Mutations in a minibinder designed against a Fibrobacter DUF2383 protein

The starting design is a 64-residue minibinder whose two main helices lie against a largely helical face of its target, a DUF2383 domain-containing protein from Fibrobacter sp. All structures and effects described here come from computer prediction, and none has been confirmed by experiment.

Target sequence: MNNQEIAESLMELVKLFSDTAWNYERALDQIQDEDLRLELSELHNEHIGNMENLNSYIRQLGEKTPAYEFSGEMSSELKAITSEMPDDEVIRTLRKNEKVINEKLSSVVEDVQIPELTHELEEEIENEKIYIDTLENLM

Starting design: DAEKLRELREAERAALSAYDEKLNELGLDPGSPEYREAEREAKEVVYEARDLYHSFLAYLRARR

Predicted complex (target, then binder):
């Protein structure tokens, strides 16, 4: 892949992290359980950090980064949290979305052949496994 | 405590949005010294917001 193709793949990942962070925001707006709110707040903050780490690398490749804002459209690969969902469905939906991110990370790692970026993405894959396990334990 | 968490989360989001808007609007080469300085300054604001959020989460976890 050339630098432009790599940056485009990273932008797709950033979109997934951004949309998932917005989903954590929506979950935190409606879930009242204090223990759930604490765990989801930590996961939300993790996704903001992950998004910014990738944005830093996109900028190093010479490209502009996506703004962190909700565009009104969730990525088609993800399911949006809605106000009608009971807490257990919210958690299951978040977990499913994390699996989508993990699959996308694995695909990008296979295509990218820059050692520093590959290392960053592999660390993120391990983080995603932790997020998935955390959400599983909350169900 | 839920209101404090929401305020810290909002501050983090605001800092990140301002950072993205400023850097994307500058029109500078990302490799330029001017861009790197603007990025450094904006990142400090984001890091401070994230540190406050992390500190409060740690406080709440220790209190449980």
């Amino acid at each position: 892949m050339n630098n432009q193709e790599i940056a485009e793949s990273l932008m797709e990942l950033v979109k997934l992290f951004s949309d998932t962070a917005w989903n954590y925001e929506r979950a935190l707006d409606q879930i009242q359980d204090e223990d759930l709110r604490l765990e989801l707040s930590e996961l939300h903050n993790e996704h903001i950090g992950n998004m910014e780490n990738l944005n830093s690398y996109i900028r190093q490749l010479g490209e502009k980064t996506p703004a962190y804002e909700f565009s009104g459209e969730m990525s088609s690969e993800l399911k949006a949290i809605t106000s009608e969902m009971p807490d257990d469905e919210v958690i299951r939906t978040l977990r499913k979305n994390e699996k989508v991110i993990n699959e996308k990370l694995s695909s990008v790692v296979e295509d990218v052949q820059i050692p520093e970026l590959t290392h960053e993405l592999e660390e993120e894959i391990e983080n995603e496994k932790i997020y998935i396990d955390t959400l599983e334990n909350l169900m | 405590d839920a209101e404090k968490l929401r305020e810290l989360r909002e501050a983090e989001r605001a800092a990140l949005s301002a950072y993205d808007e400023k850097l994307n609007e500058l029109g500078l080469d990302p490799g330029s010294p001017e861009y790197r300085e603007a990025e450094r300054e904006a990142k400090e604001v984001v890091y401070e917001a994230r540190d406050l959020y992390h500190s409060f989460l740690a406080y709440l976890r220790a209190r449980r």

On the binder's first helix, R9 rests against target L28 and H44 and joins R13 in pairing with target E25. Binder L16 sits among target I48, M51, E52 and Y68, while binder Y19 and L23 meet target R59. On the second helix, Y53 and H54 hydrogen bond around target S41 and N45, L57 covers target S41 and E42, and L60 lies on target L38. Binder R61 and R64 form salt bridges with nearby acidic residues. Each step mutates one binder residue in the working design, the best one found so far, and is compared with that design.

In step 1, L23S leaves predicted binding about the same. Leucine on the first helix lies along target R59, whereas the shorter serine only grazes it. Binder R9 also loses its packing on target E25 and its salt bridge to target D29, but moves clear of the like-charged target R37. These changes may roughly cancel. The working design keeps leucine.

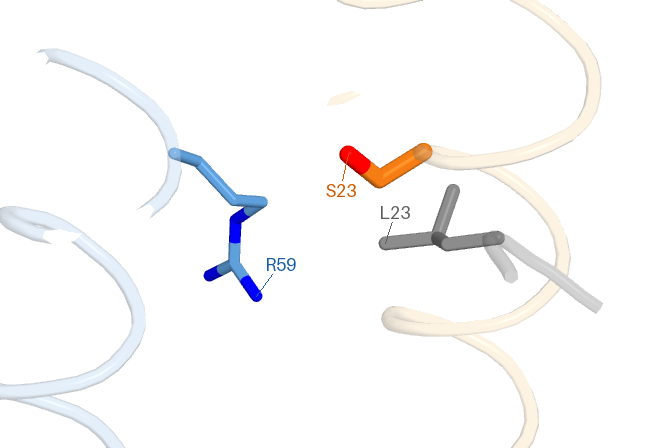
L23S beside target R59, with the old side chain in gray, the new one in orange and the target in blue. Each close-up shows one of several predicted models, with close polar atoms joined by dashes; the description keeps to bonds found in a majority of the models.

Step 2, L57Y, is expected to hurt binding. This second-helix leucine lies against target S41 and E42, and with tyrosine there is no reliable model of the complex from which to read new contacts. A large, rigid ring may be hard to fit between the helices. The mutation is dropped.

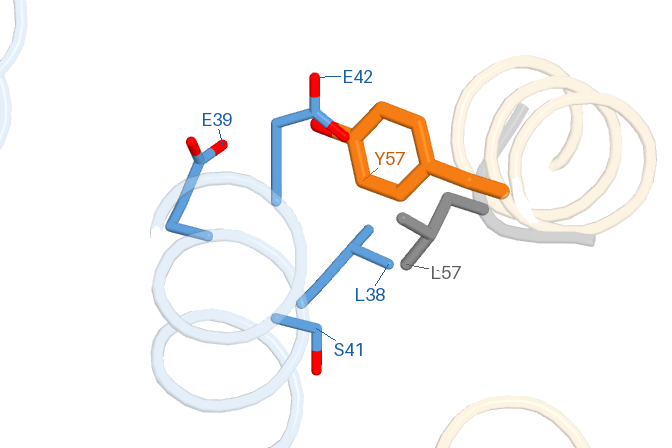
L57Y with target L38, E39, S41 and E42.

L60F, in step 3, is predicted to diminish binding sharply. Near the end of the second helix, L60 makes a nonpolar contact with target L38. The phenylalanine variant cannot be placed on the target with confidence. Since both side chains are hydrophobic, size or shape is the likelier problem. Leucine stays.

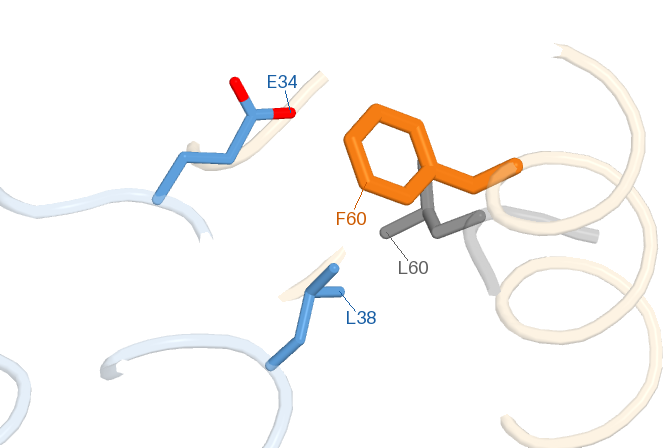
L60F with target E34 and L38.

Step 4 introduces L28K, which is predicted to boost binding. Binder position 28 lies in the loop after the first helix, and neither residue touches the target consistently. The differences appear elsewhere: binder E12 gains a hydrogen bond to target N45, and binder D20 gains one to target N55 plus a salt bridge to target R59. Binder R9 moves away from target E25, D29 and R37. The benefit seems indirect, perhaps a change in the loop that reseats the helix. L28K enters the working design.

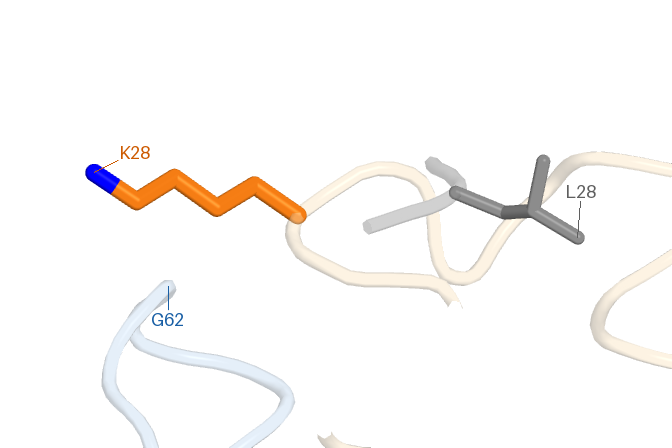
L28K near target G62, with the old binder laid onto the new pose.

In step 5, L23Q is expected to hurt binding. Glutamine lies against target R59 as leucine does, but hydrogen bonds disappear from binder E12 to target N45 and from binder D20 to target N55 and Y68. Binder R9 also approaches the positive target R37. A polar residue here may hold the first helix less well in its new position. Glutamine is not adopted.

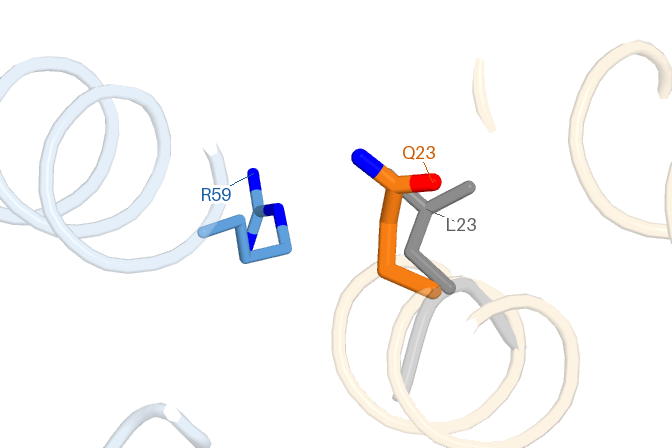
L23Q with target R59.

The charge reversal E12R, in step 6, is predicted to diminish binding. Arginine on the first helix preserves glutamate's hydrogen bond to target N45 and adds contact with target I48, but binder R50 loses its salt bridge to target E52. One possibility is that the added positive charge displaces R50. The working design retains glutamate.

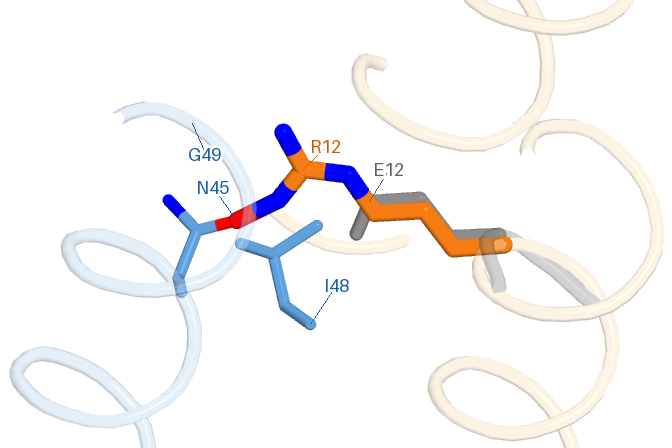
E12R with target N45, I48 and G49.

Step 7 tests R9H, which is expected to hurt binding badly. The long arginine side chain reaches from the first helix to target L28 and H44, whereas the histidine variant has no dependable bound arrangement. Histidine is shorter and mostly neutral, so it probably cannot supply the same reach, or the same charge near an acidic surface. It is discarded.

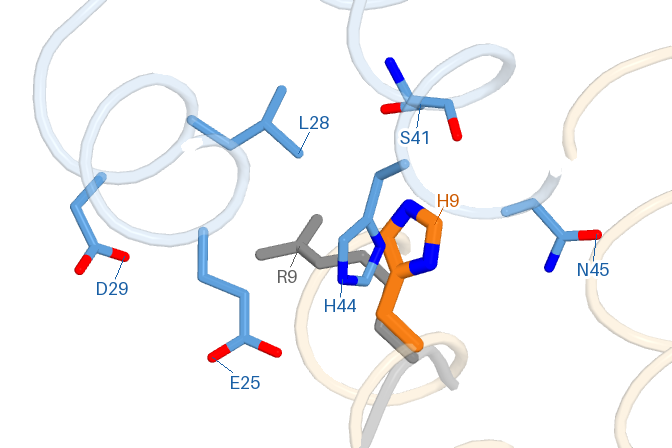
R9H with target E25, L28, D29, S41, H44 and N45.

With L16M, step 8 is predicted to diminish binding. Leucine in the middle of the first helix contacts target I48, E52 and Y68. Methionine keeps these and also reaches target M51, so the contacts do not explain the decline. The branched, less flexible leucine may simply fit this largely nonpolar patch better, and it remains.

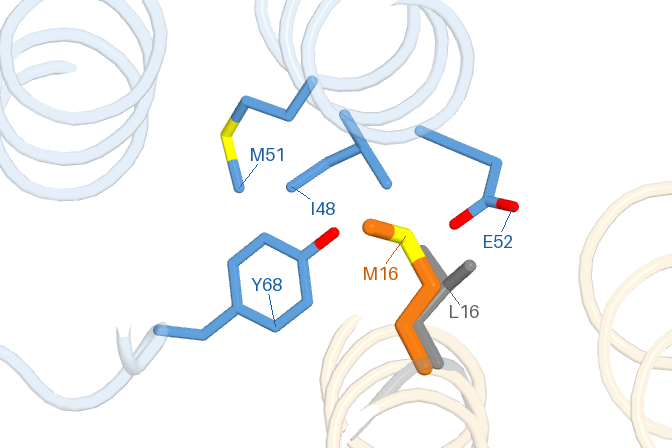
L16M with target I48, M51, E52 and Y68.

In step 9, L57A is expected to hurt binding severely. Leucine now lies against target E42, and cutting it back to a methyl group leaves the placement of the binder uncertain. Taken with the tyrosine result, this suggests that the site needs a medium-sized side chain that fills the space without crowding it. Alanine is set aside.

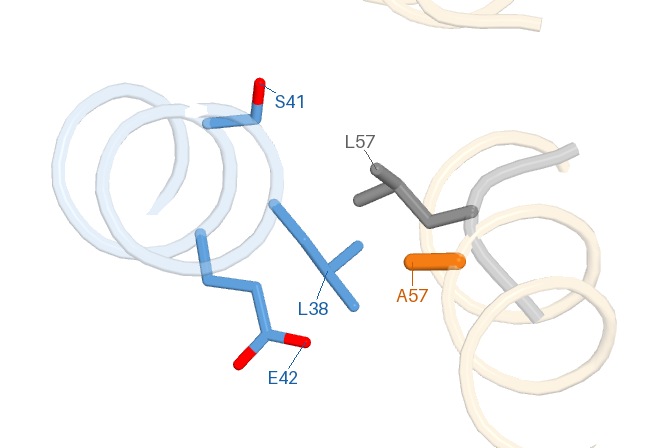
L57A with target L38, S41 and E42.

K28P, in step 10, is predicted to boost binding. Where lysine has no lasting contact, proline settles against the target loop formed by G62, E63 and K64, although binder R9 again nears target R37. Proline restricts the backbone and may hold the binder's loop in a shape that meets the target's. It replaces lysine in the working design.

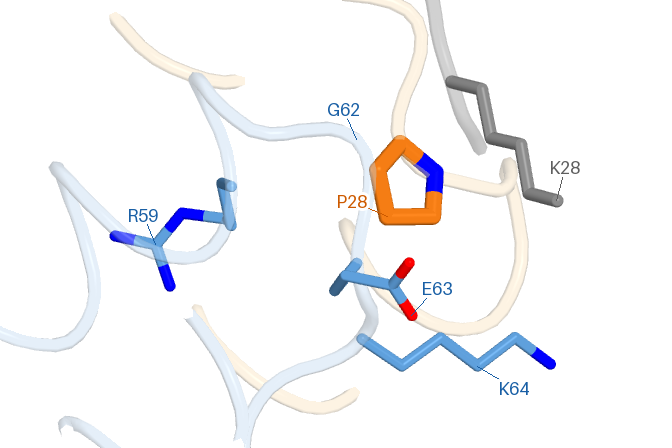
K28P with target R59, G62, E63 and K64.

Step 11, R6Q, is predicted to diminish binding greatly. Arginine near the start of the first helix only brushes target D29, and glutamine makes no consistent contact. Binder E12 loses its hydrogen bond to target N45, while binder L16 and D20 lose packing on target I48 and Y68, respectively. In exchange, binder R13 meets target Y68 and binder R50 hydrogen bonds to the backbone of target N45. The faint direct contact hardly explains so large an effect; longer-range attraction to the acidic target may contribute. Arginine is kept.

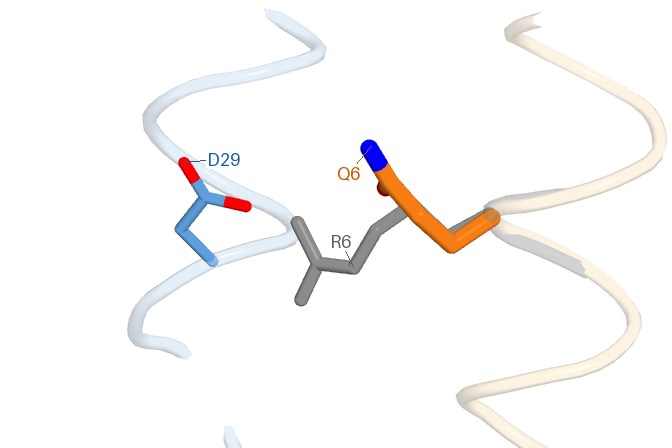
R6Q with target D29.

Step 12 returns to L23S, which is now expected to hurt binding. Serine still contacts target R59, and binder R9 moves clear of target R37, but binder E12 loses its bond to target N45 and binder P28 its contact with target E63. The same mutation was neutral in step 1, suggesting that leucine matters more once the nearby loop has changed. Serine is again left out.

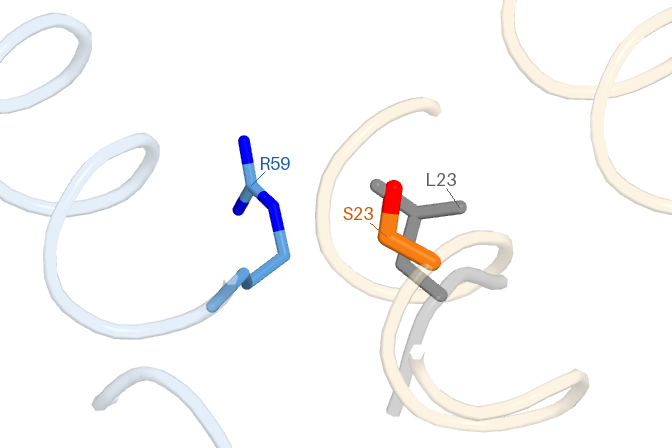
L23S with target R59.

In step 13, E39D is expected to help binding. This glutamate on the binder's second helix lightly touches target S56 and R59; aspartate, one carbon shorter with the same charge, just reaches R59. Binder L16 also loses contact with target I48. Nothing in these contacts accounts for the gain. E39D is carried forward.

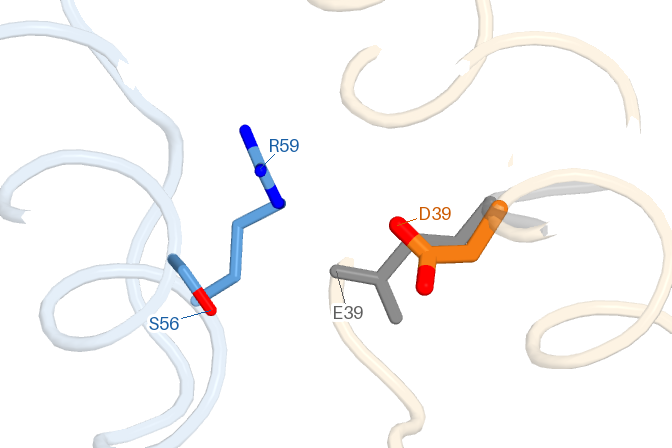
E39D with target S56 and R59.

L26V, in step 14, is predicted to diminish binding. Neither residue, at the end of the first helix, holds a contact with the target. Binder Y35 gains packing and a hydrogen bond with target R59, but binder P28 comes away from target E63 and K64. Valine branches close to the backbone and suits helices less well than leucine, so it may disturb the adjoining loop. The working design is unchanged.

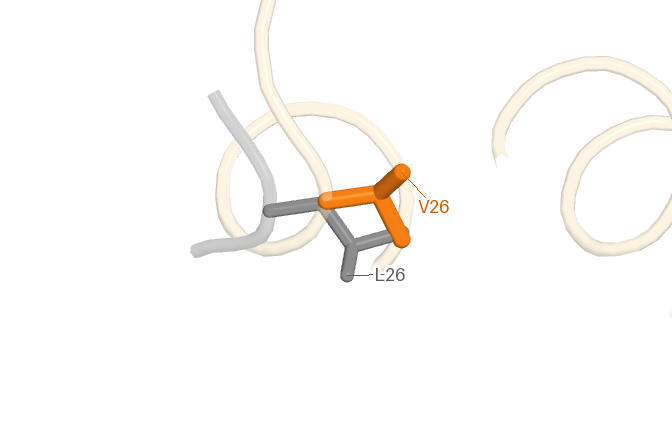
L26V, with no target residue close enough to be drawn.

Step 15, R61K, makes little difference to predicted binding. Arginine near the end of the second helix lies on target L38, hydrogen bonds to its backbone and pairs with target E39. Lysine gives up that hydrogen bond but still covers L38, and it packs and pairs with target E42 instead. Binder Y47 gains a hydrogen bond to target E52, and binder L57 reaches target L38. Either long, positive side chain appears to serve, and arginine is retained.

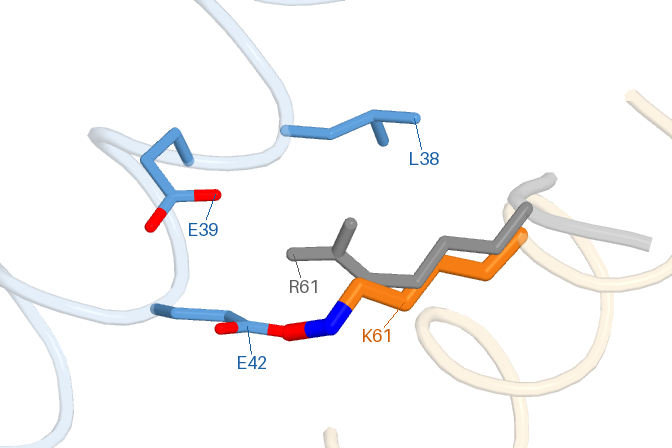
R61K with target L38, E39 and E42.

In step 16, R13K is predicted to boost binding. Arginine on the first helix forms a salt bridge with target E25 and touches target Y68. Lysine keeps the salt bridge and lies against E25 itself rather than Y68. This closer fit may outweigh a new like-charge approach between binder E10 and target E25. The working design takes lysine.

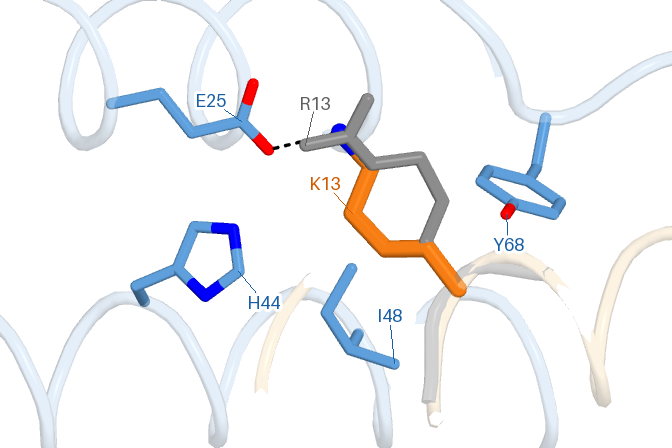
R13K with target E25, H44, I48 and Y68.

This design, carrying R13K, L28P and E39D relative to the start, is the best overall. Its interface is modelled with confidence, and its predicted binding is far better than that of the starting design.

Final design: DAEKLRELREAEKAALSAYDEKLNELGPDPGSPEYREADREAKEVVYEARDLYHSFLAYLRARR

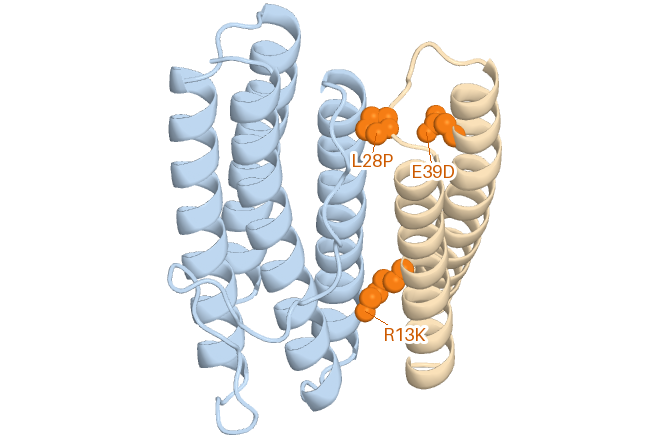
The whole final complex, with the target in pale blue, the binder in pale orange and the side chains that differ from the start as orange spheres.

For this target, the predictions favor leucine at binder position 16 against target I48 and Y68, at 23 against target R59, at 57 near target S41 and E42, and at 60 against target L38. They favor long, positive side chains toward its acidic patches: arginine at 6 and 9, lysine at 13, and either at 61. Glutamate is preferred at binder position 12, aspartate at 39, and proline at 28, supported by leucine at 26. The final model also has polar contacts from binder Y19 and D20 to target R59, Y47 and R50 to target E52, Y53 to target S41, H54 to target N45, and R64 to target D35, though these positions were not varied. The predictions argue most strongly against removing the arginines at 6 and 9, shrinking 57 to alanine or placing phenylalanine at 60. They also disfavor tyrosine at 57, methionine at 16, arginine at 12, valine at 26 and, once the loop has changed, serine or glutamine at 23.